Mutating a minibinder against BetI

An isoleucine surrounded by arginines marks a helical surface of the HTH-type transcriptional regulator BetI from Palleronia, the target of a 65-residue minibinder. Every structure and every change in binding described here is a computed prediction, with no measurement behind it.

Target sequence: MPKLGMQPIRRQALVNAAIAQVGVHGMDVTVAQIAKQAGVSTALAHHYFAGKADMFDHAMRHILREYGAAVRRELAGGGDRVQAIVAASFAPENFRSDIVAAWLTFYVQAHKSDTAARLLRIYQGRTRSNLRLGLRERGHPDPAGMAETLAALIDGVYLRAALSGRADPDAAIAQVMEVMR

Starting binder: MKEEIKELALELSGPWLKKDPEIRKLFEKRAEEYLNKVKGKSIEEAAEDLALIGNAVIDEVEKRR

Here is the predicted structure of the unmutated complex.
Amino acid sequence: MPKLGMQPIRRQALVNAAIAQVGVHGMDVTVAQIAKQAGVSTALAHHYFAGKADMFDHAMRHILREYGAAVRRELAGGGDRVQAIVAASFAPENFRSDIVAAWLTFYVQAHKSDTAARLLRIYQGRTRSNLRLGLRERGHPDPAGMAETLAALIDGVYLRAALSGRADPDAAIAQVMEVMR
Amino acid sequence: MKEEIKELALELSGPWLKKDPEIRKLFEKRAEEYLNKVKGKSIEEAAEDLALIGNAVIDEVEKRR
């Protein structure tokens, strides 16, 4: 039996379990599988969340917050903004197999869920805006066009790494930055 | 409350909302209009709406330049 006063820990454990289980099972995952992974009963999982879709929405928000935190950490270093955004995209906490699989599920869900579509638009807007600013700071002749190219390349490198099982952050960053030569 | 929502929206949005006076001014106007009318949304949901408003403001101003 979980103890009283452990509710925030249990809630976060369910969000983390949802990420992990979606990464393994996609949207075929059940509340029971998520609850088992989190170490709580299915009944207690339903106390915290309205269902699987609600858990998935919170998982996506968590992933976006972690991505934002990685961006802030890289920018705090004071170096090149384009390099910082590319590095944040492949930061170890964003480039784990479970997070990568969750992002793939997120892209699929954006065609079926208003919440997922909105969250994806927020992510895309922030990434493009940061890249445009960084390209302007570098004096690039076409910041908007190159930002689109870099965003597409980041997505492509991320996807191919996930499919191949080879997640090497330094190699991924170098591959994306090659187009800036 | 309104300030908490705006701060979260800035974290969710691109950098121009903090760095560009014209974009910031237009965003503040549109954010206030939204916040005066919003009902039944959590802080997170309202901040996400503001982040999308911020992205649209950035695009609108950048299109003019």
């Amino acid at each position: 039996m979980p103890k009283l006063g452990m509710q925030p820990i249990r809630r976060q454990a369910l969000v983390n379990a949802a990420i992990a289980q979606v990464g393994v099972h996609g949207m075929d995952v059940t509340v029971a599988q998520i609850a088992k992974q989190a170490g709580v009963s299915t009944a207690l999982a339903h106390h915290y969340f309205a269902g699987k879709a609600d858990m998935f929405d919170h998982a996506m928000r968590h992933i976006l917050r972690e991505y934002g935190a990685a961006v802030r950490r890289e920018l705090a270093g004071g170096g090149d903004r384009v390099q910082a955004i590319v590095a944040a995209s492949f930061a170890p906490e964003n480039f784990r197999s479970d997070i990568v699989a969750a992002w793939l599920t997120f892209y699929v869900q954006a065609h079926k869920s208003d919440t997922a579509a909105r969250l994806l638009r927020i992510y895309q807007g922030r990434t493009r805006s940061n890249l445009r600013l960084g390209l302007r700071e570098r004096g690039h002749p076409d910041p908007a066009g190159m930002a689109e190219t870099l965003a597409a390349l980041i997505d492509g490198v991320y996807l191919r790494a996930a499919l191949s099982g080879r997640a090497d952050p330094d190699a991924a960053i170098a591959q994306v930055m090659e187009v800036m030569r | 409350m309104k300030e908490e929502i705006k701060e979260l929206a800035l974290e969710l949005s691109g950098p121009w909302l903090k760095k560009d006076p014209e974009i910031r001014k237009l965003f503040e106007k549109r954010a206030e209009e939204y916040l005066n009318k919003v009902k039944g949304k959590s802080i997170e949901e309202a901040a996400e709406d503001l982040a999308l408003i911020g992205n649209a403001v950035i695009d609108e101003v950048e299109k003019r330049r």

Each variant is made from the best binder so far, called the parent sequence, and compared with it. Mutations are always in the binder.

The first variant changes E to Q at position 62, in helix 4, and underperforms in silico. The glutamate forms a salt bridge with target R136, which glutamine only grazes. The side chains are similar in size, so the missing charge is the likely cause.

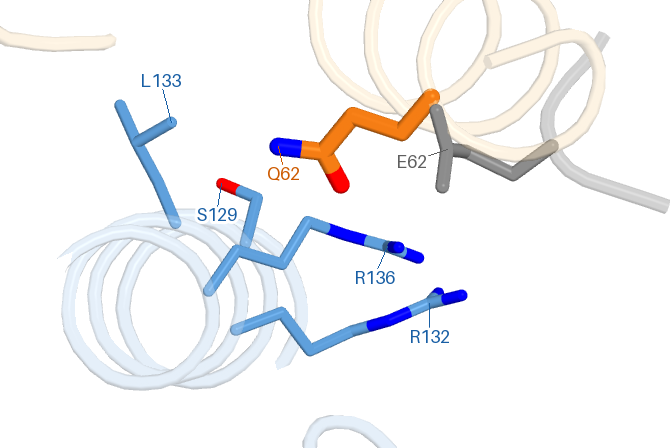
E to Q at position 62, with the old side chain gray, the new one orange, and target S129, R132, L133 and R136 blue. Each close-up shows one of several predicted models, with close polar atoms joined by dashes; the discussion ignores those that don't recur across predictions.

L to V at position 52, also in helix 4, comes out behind in the prediction. Both residues rest against target R121 and I122, and binder E48 even gains a salt bridge to target R118. Valine may fill the space less well, and its branching suits a helix poorly.

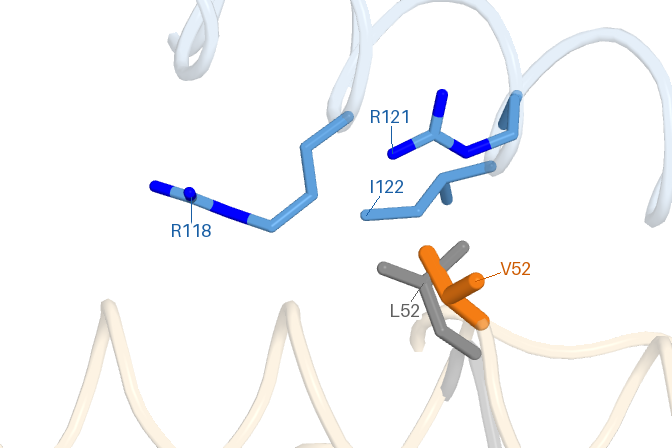
L to V at position 52, beside target R118, R121 and I122.

Combining P to V at position 15, in helix 2, with A to E at position 51, in helix 4, underperforms by a wide margin in silico. The proline lies against target S129, N130 and L133, whereas valine meets target R72, suggesting a shifted pose. The glutamate keeps alanine's contact with target I122 and adds a salt bridge to R126. Neither mutation can be blamed alone.

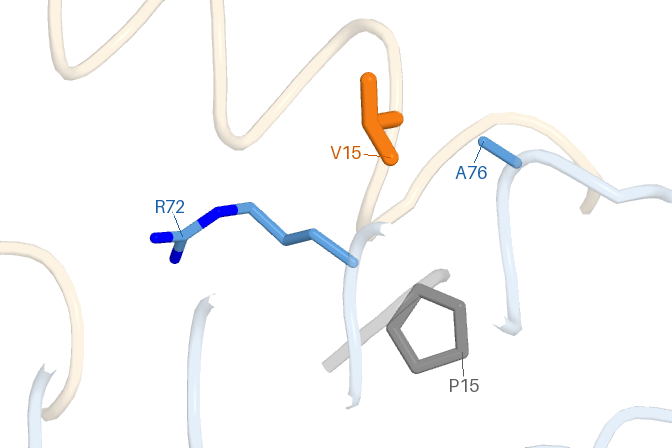
P to V at position 15, with the old binder overlaid on the new pose near target R72 and A76.

With L to E at position 52, the binder comes out behind in the prediction. Glutamate still touches target I122 and forms salt bridges with R118 and R121. These apparently cannot replace leucine's hydrophobic packing, even on so positive a surface.

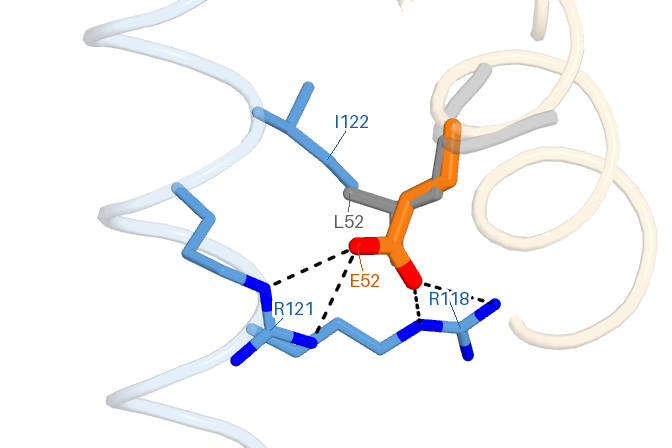
L to E at position 52, beside target R118, R121 and I122.

A variant with E to Q at position 45 and D to Q at position 49, both in helix 4, underperforms in silico. Position 45 makes little contact either way, while position 49 loses its salt bridge to target R118. Binder E48 picks up that arginine, but the reduced negative charge may cost more.

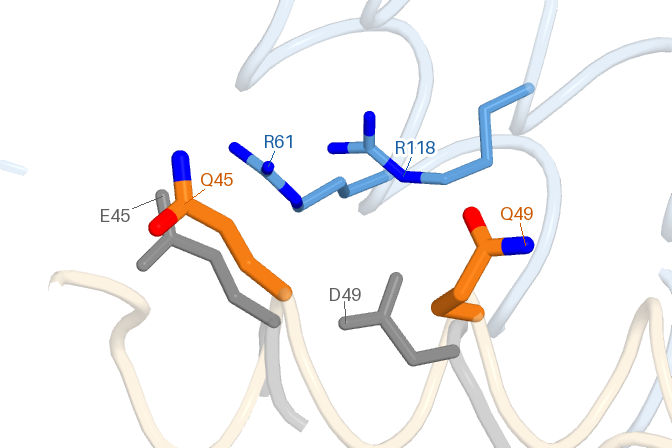
E to Q at position 45 and D to Q at position 49, near target R61 and R118.

W to R at position 16, in helix 2, comes out ahead in the prediction, and this variant becomes the parent sequence. Arginine keeps tryptophan's hydrogen bond to the target S129 backbone and its contact with L133, but puts a positive charge near target R136. The benefit may arise elsewhere: binder E48 and E62 gain salt bridges to target R118 and R132, respectively, and binder N55 gains a hydrogen bond to the target I122 backbone.

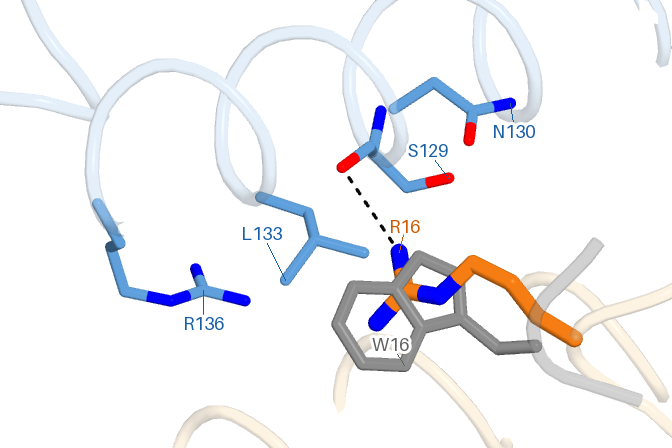
W to R at position 16, with the old binder overlaid on the new pose near target S129, L133 and R136.

N to M at position 55, in helix 4, comes out about level in the prediction and is not kept. Methionine stays against target G125 and trades the backbone hydrogen bond for contact with target R126, while binder D49 loses its salt bridge. The gains and losses plausibly cancel.

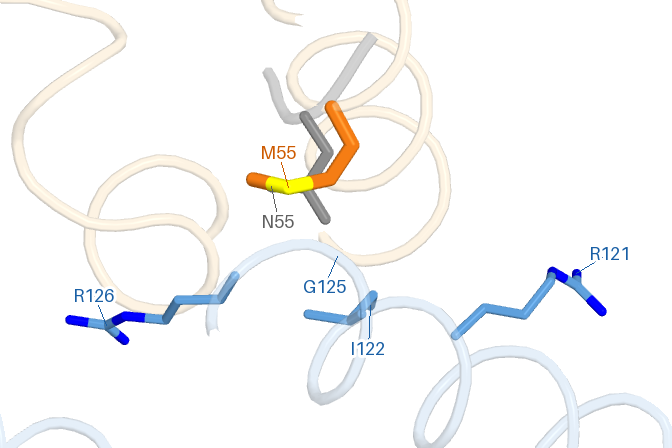
N to M at position 55, beside target I122, G125 and R126.

Changing D to G at position 59, in helix 4, leaves the binder far behind in the prediction. The aspartate pairs with target R132, but the variant cannot be placed reliably on the target. Glycine removes the charge and may also loosen the helix.

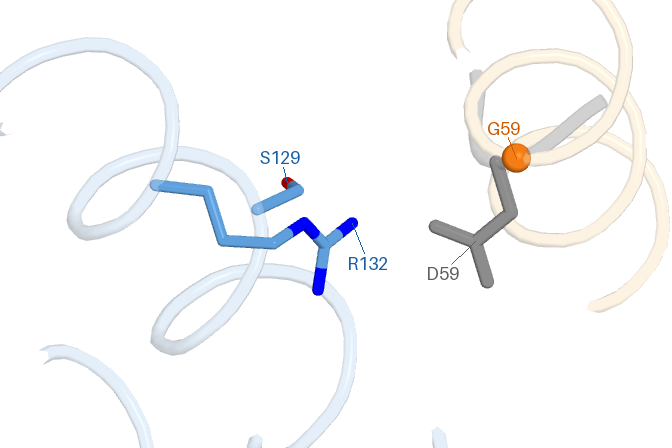
D to G at position 59, with the variant overlaid on the earlier pose near target S129 and R132.

L to F at position 12, in helix 1, together with E to D at position 45, underperforms in silico. Phenylalanine retains a backbone hydrogen bond to target R126 and adds packing against R61, L64 and I122. Aspartate replaces a backbone hydrogen bond to target R118 with salt bridges to R61 and R118, although binder D49 loses its own. These mostly richer contacts do not explain the result.

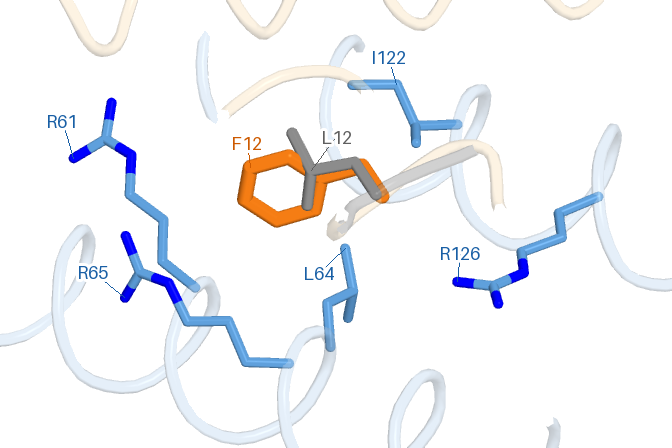
L to F at position 12, near target R61, L64, I122 and R126.

L to V at position 52, now on the parent sequence carrying R16, comes out far behind in the prediction. Leucine here nestles against target R118, R121 and I122, and the valine variant has no dependable pose. Leucine's longer hydrophobic side chain again seems to matter.

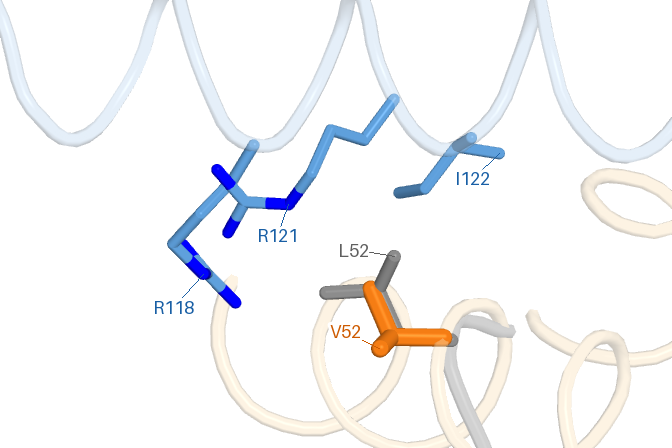
L to V at position 52, with the variant overlaid on the earlier pose near target R118, R121 and I122.

Pairing N to T at position 55 with E to F at position 62 underperforms heavily in silico. Threonine touches target G125 but lacks the hydrogen bond to I122. Phenylalanine exchanges salt bridges with target R132 and R136 for contact with L133. Either loss could contribute.

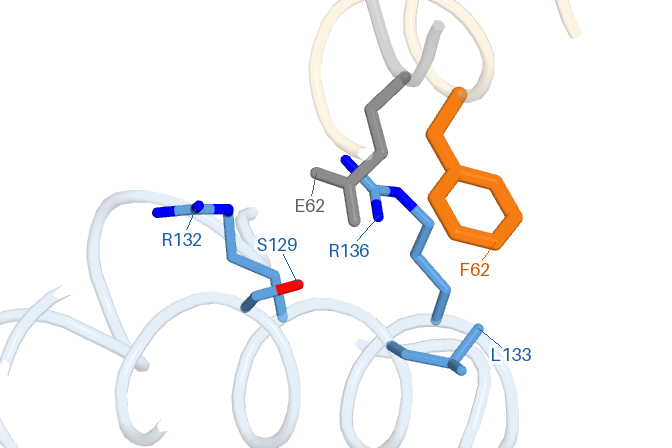
E to F at position 62, near target R132, L133 and R136.

R to Q at position 16 plus E to Q at position 62 comes out behind in the prediction. Binder Q16 still meets target L133 but loses the hydrogen bond to S129, and binder Q62 only brushes the arginines that glutamate paired with. Binder L12 and N55 also lose hydrogen bonds. Q62 has already underperformed alone, so the share due to Q16 is unclear.

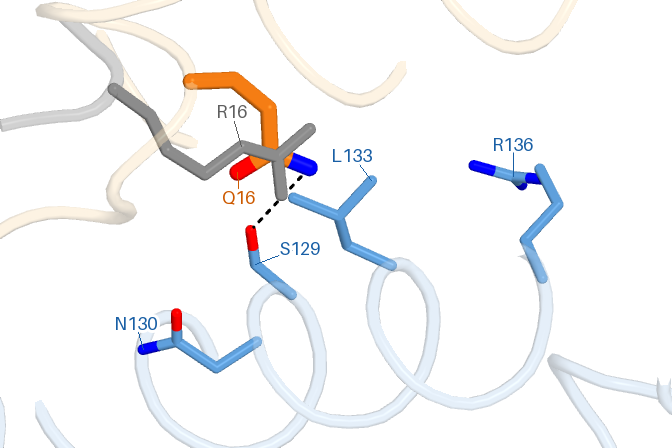
R to Q at position 16, near target S129, L133 and R136.

E to H at position 45 outperforms the parent sequence in silico and is carried forward. Glutamate reaches target R118 through a backbone hydrogen bond, whereas histidine both hydrogen-bonds to it and lies against it. Binder L12 and E48 add packing on target I122 and R118, respectively. The closer fit seems to outweigh the loss of binder D49's salt bridge.

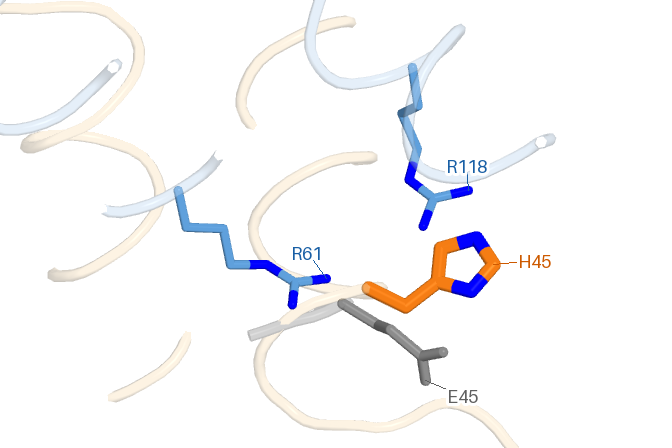
E to H at position 45, near target R61 and R118.

G to P at position 14, in a loop, combined with N to M at position 55, comes out ahead in the prediction, and both join the parent sequence. Proline presses against target R126, which glycine hardly reaches, and may stiffen the loop. Methionine gives up asparagine's hydrogen bond and spreads across target I122, G125 and R126. It was neutral on an earlier parent, but proline is never tested alone, so the credit stays with the pair.

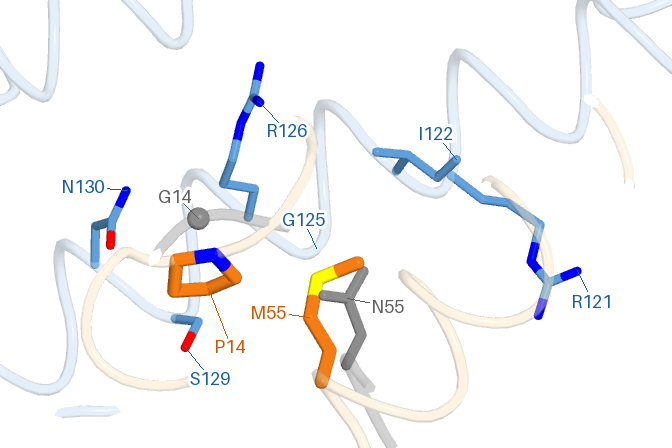
G to P at position 14 and N to M at position 55, near target I122, G125 and R126.

With R to M at position 16, the binder greatly underperforms in silico. Arginine hydrogen-bonds to the backbone and side chain of target S129 and rests on L133, while methionine scarcely reaches either. Losing those contacts appears to outweigh any relief of repulsion from target R132 and R136.

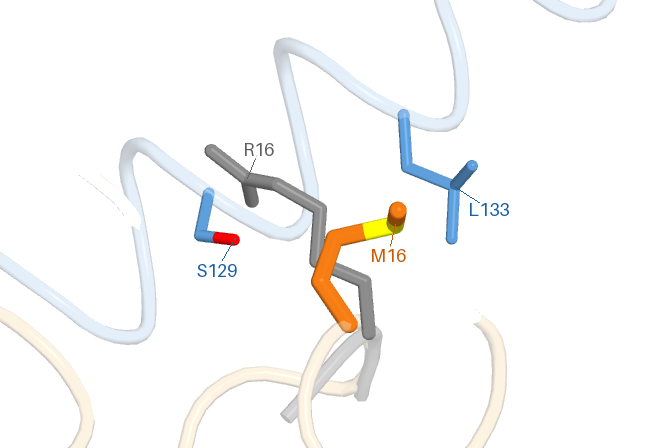
R to M at position 16, with the old binder overlaid on the new pose near target S129 and L133.

D to E at position 59 roughly ties with the parent sequence in silico, so aspartate stays. Both acids form a salt bridge with target R132, suggesting that charge matters more than length here.

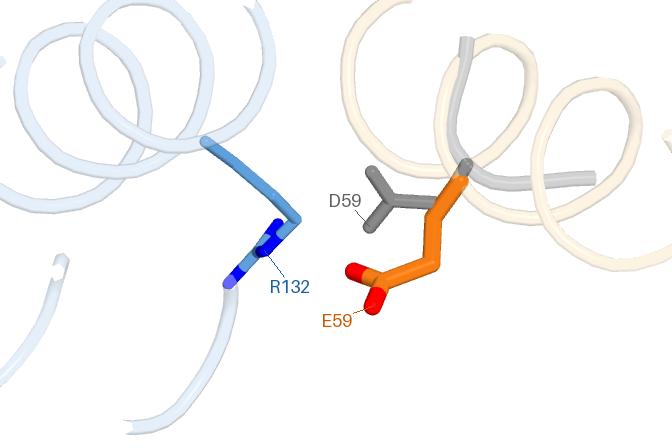
D to E at position 59, beside target R132.

E to D at position 48 with A to L at position 51, both in helix 4, comes out behind in the prediction. Aspartate keeps the salt bridges to target R61 and R118 and the contact with I122, but no longer packs against R118 and L119. Leucine makes fuller contact with target I122 than alanine does. The shorter acid may be responsible, though the mutations are not separated.

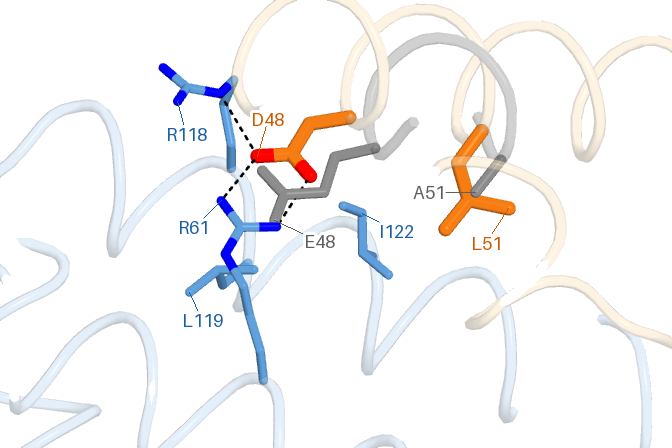
E to D at position 48 and A to L at position 51, near target R61, R118, L119 and I122.

The best design carries G to P at position 14, W to R at position 16, E to H at position 45 and N to M at position 55. It comes out far ahead of the starting binder in the prediction, with a confidently modelled interface.

Final binder: MKEEIKELALELSPPRLKKDPEIRKLFEKRAEEYLNKVKGKSIEHAAEDLALIGMAVIDEVEKRR

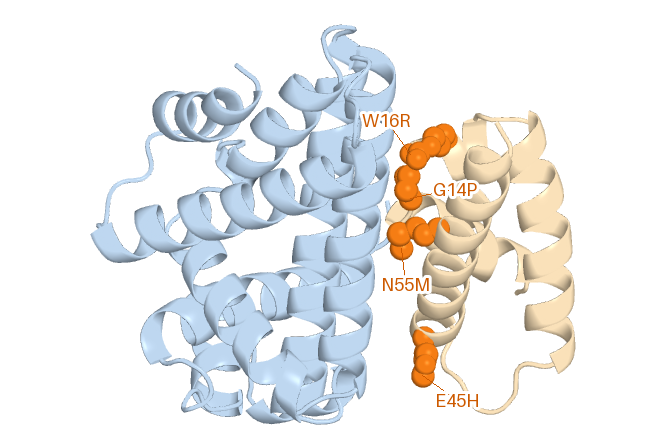
The final complex, with the target pale blue, the binder pale orange and the side chains that differ from the start as orange spheres.

The predictions favor a binder that covers the area around target I122 with nonpolar side chains and meets the flanking arginines with acids. On binder helix 4, L52 and M55 supply that cover, though asparagine does about as well at position 55 when compared alone. Glutamate at 48 offers both charge and packing near target R61 and R118, and histidine at 45 fits against R118. Either acid at 59 pairs with target R132, and glutamate at 62 with R136. Outside that helix, the predictions favor arginine at 16, hydrogen-bonded to target S129, and proline at 14, alongside M55, against target R126.

They disfavor shortening or charging binder L52, removing the acids at 59 and 62, and giving up the hydrogen bonds at 16. Extra salt bridges alone do not ensure better predicted binding on this arginine-rich surface, particularly where an acid displaces a well-packed hydrophobic side chain.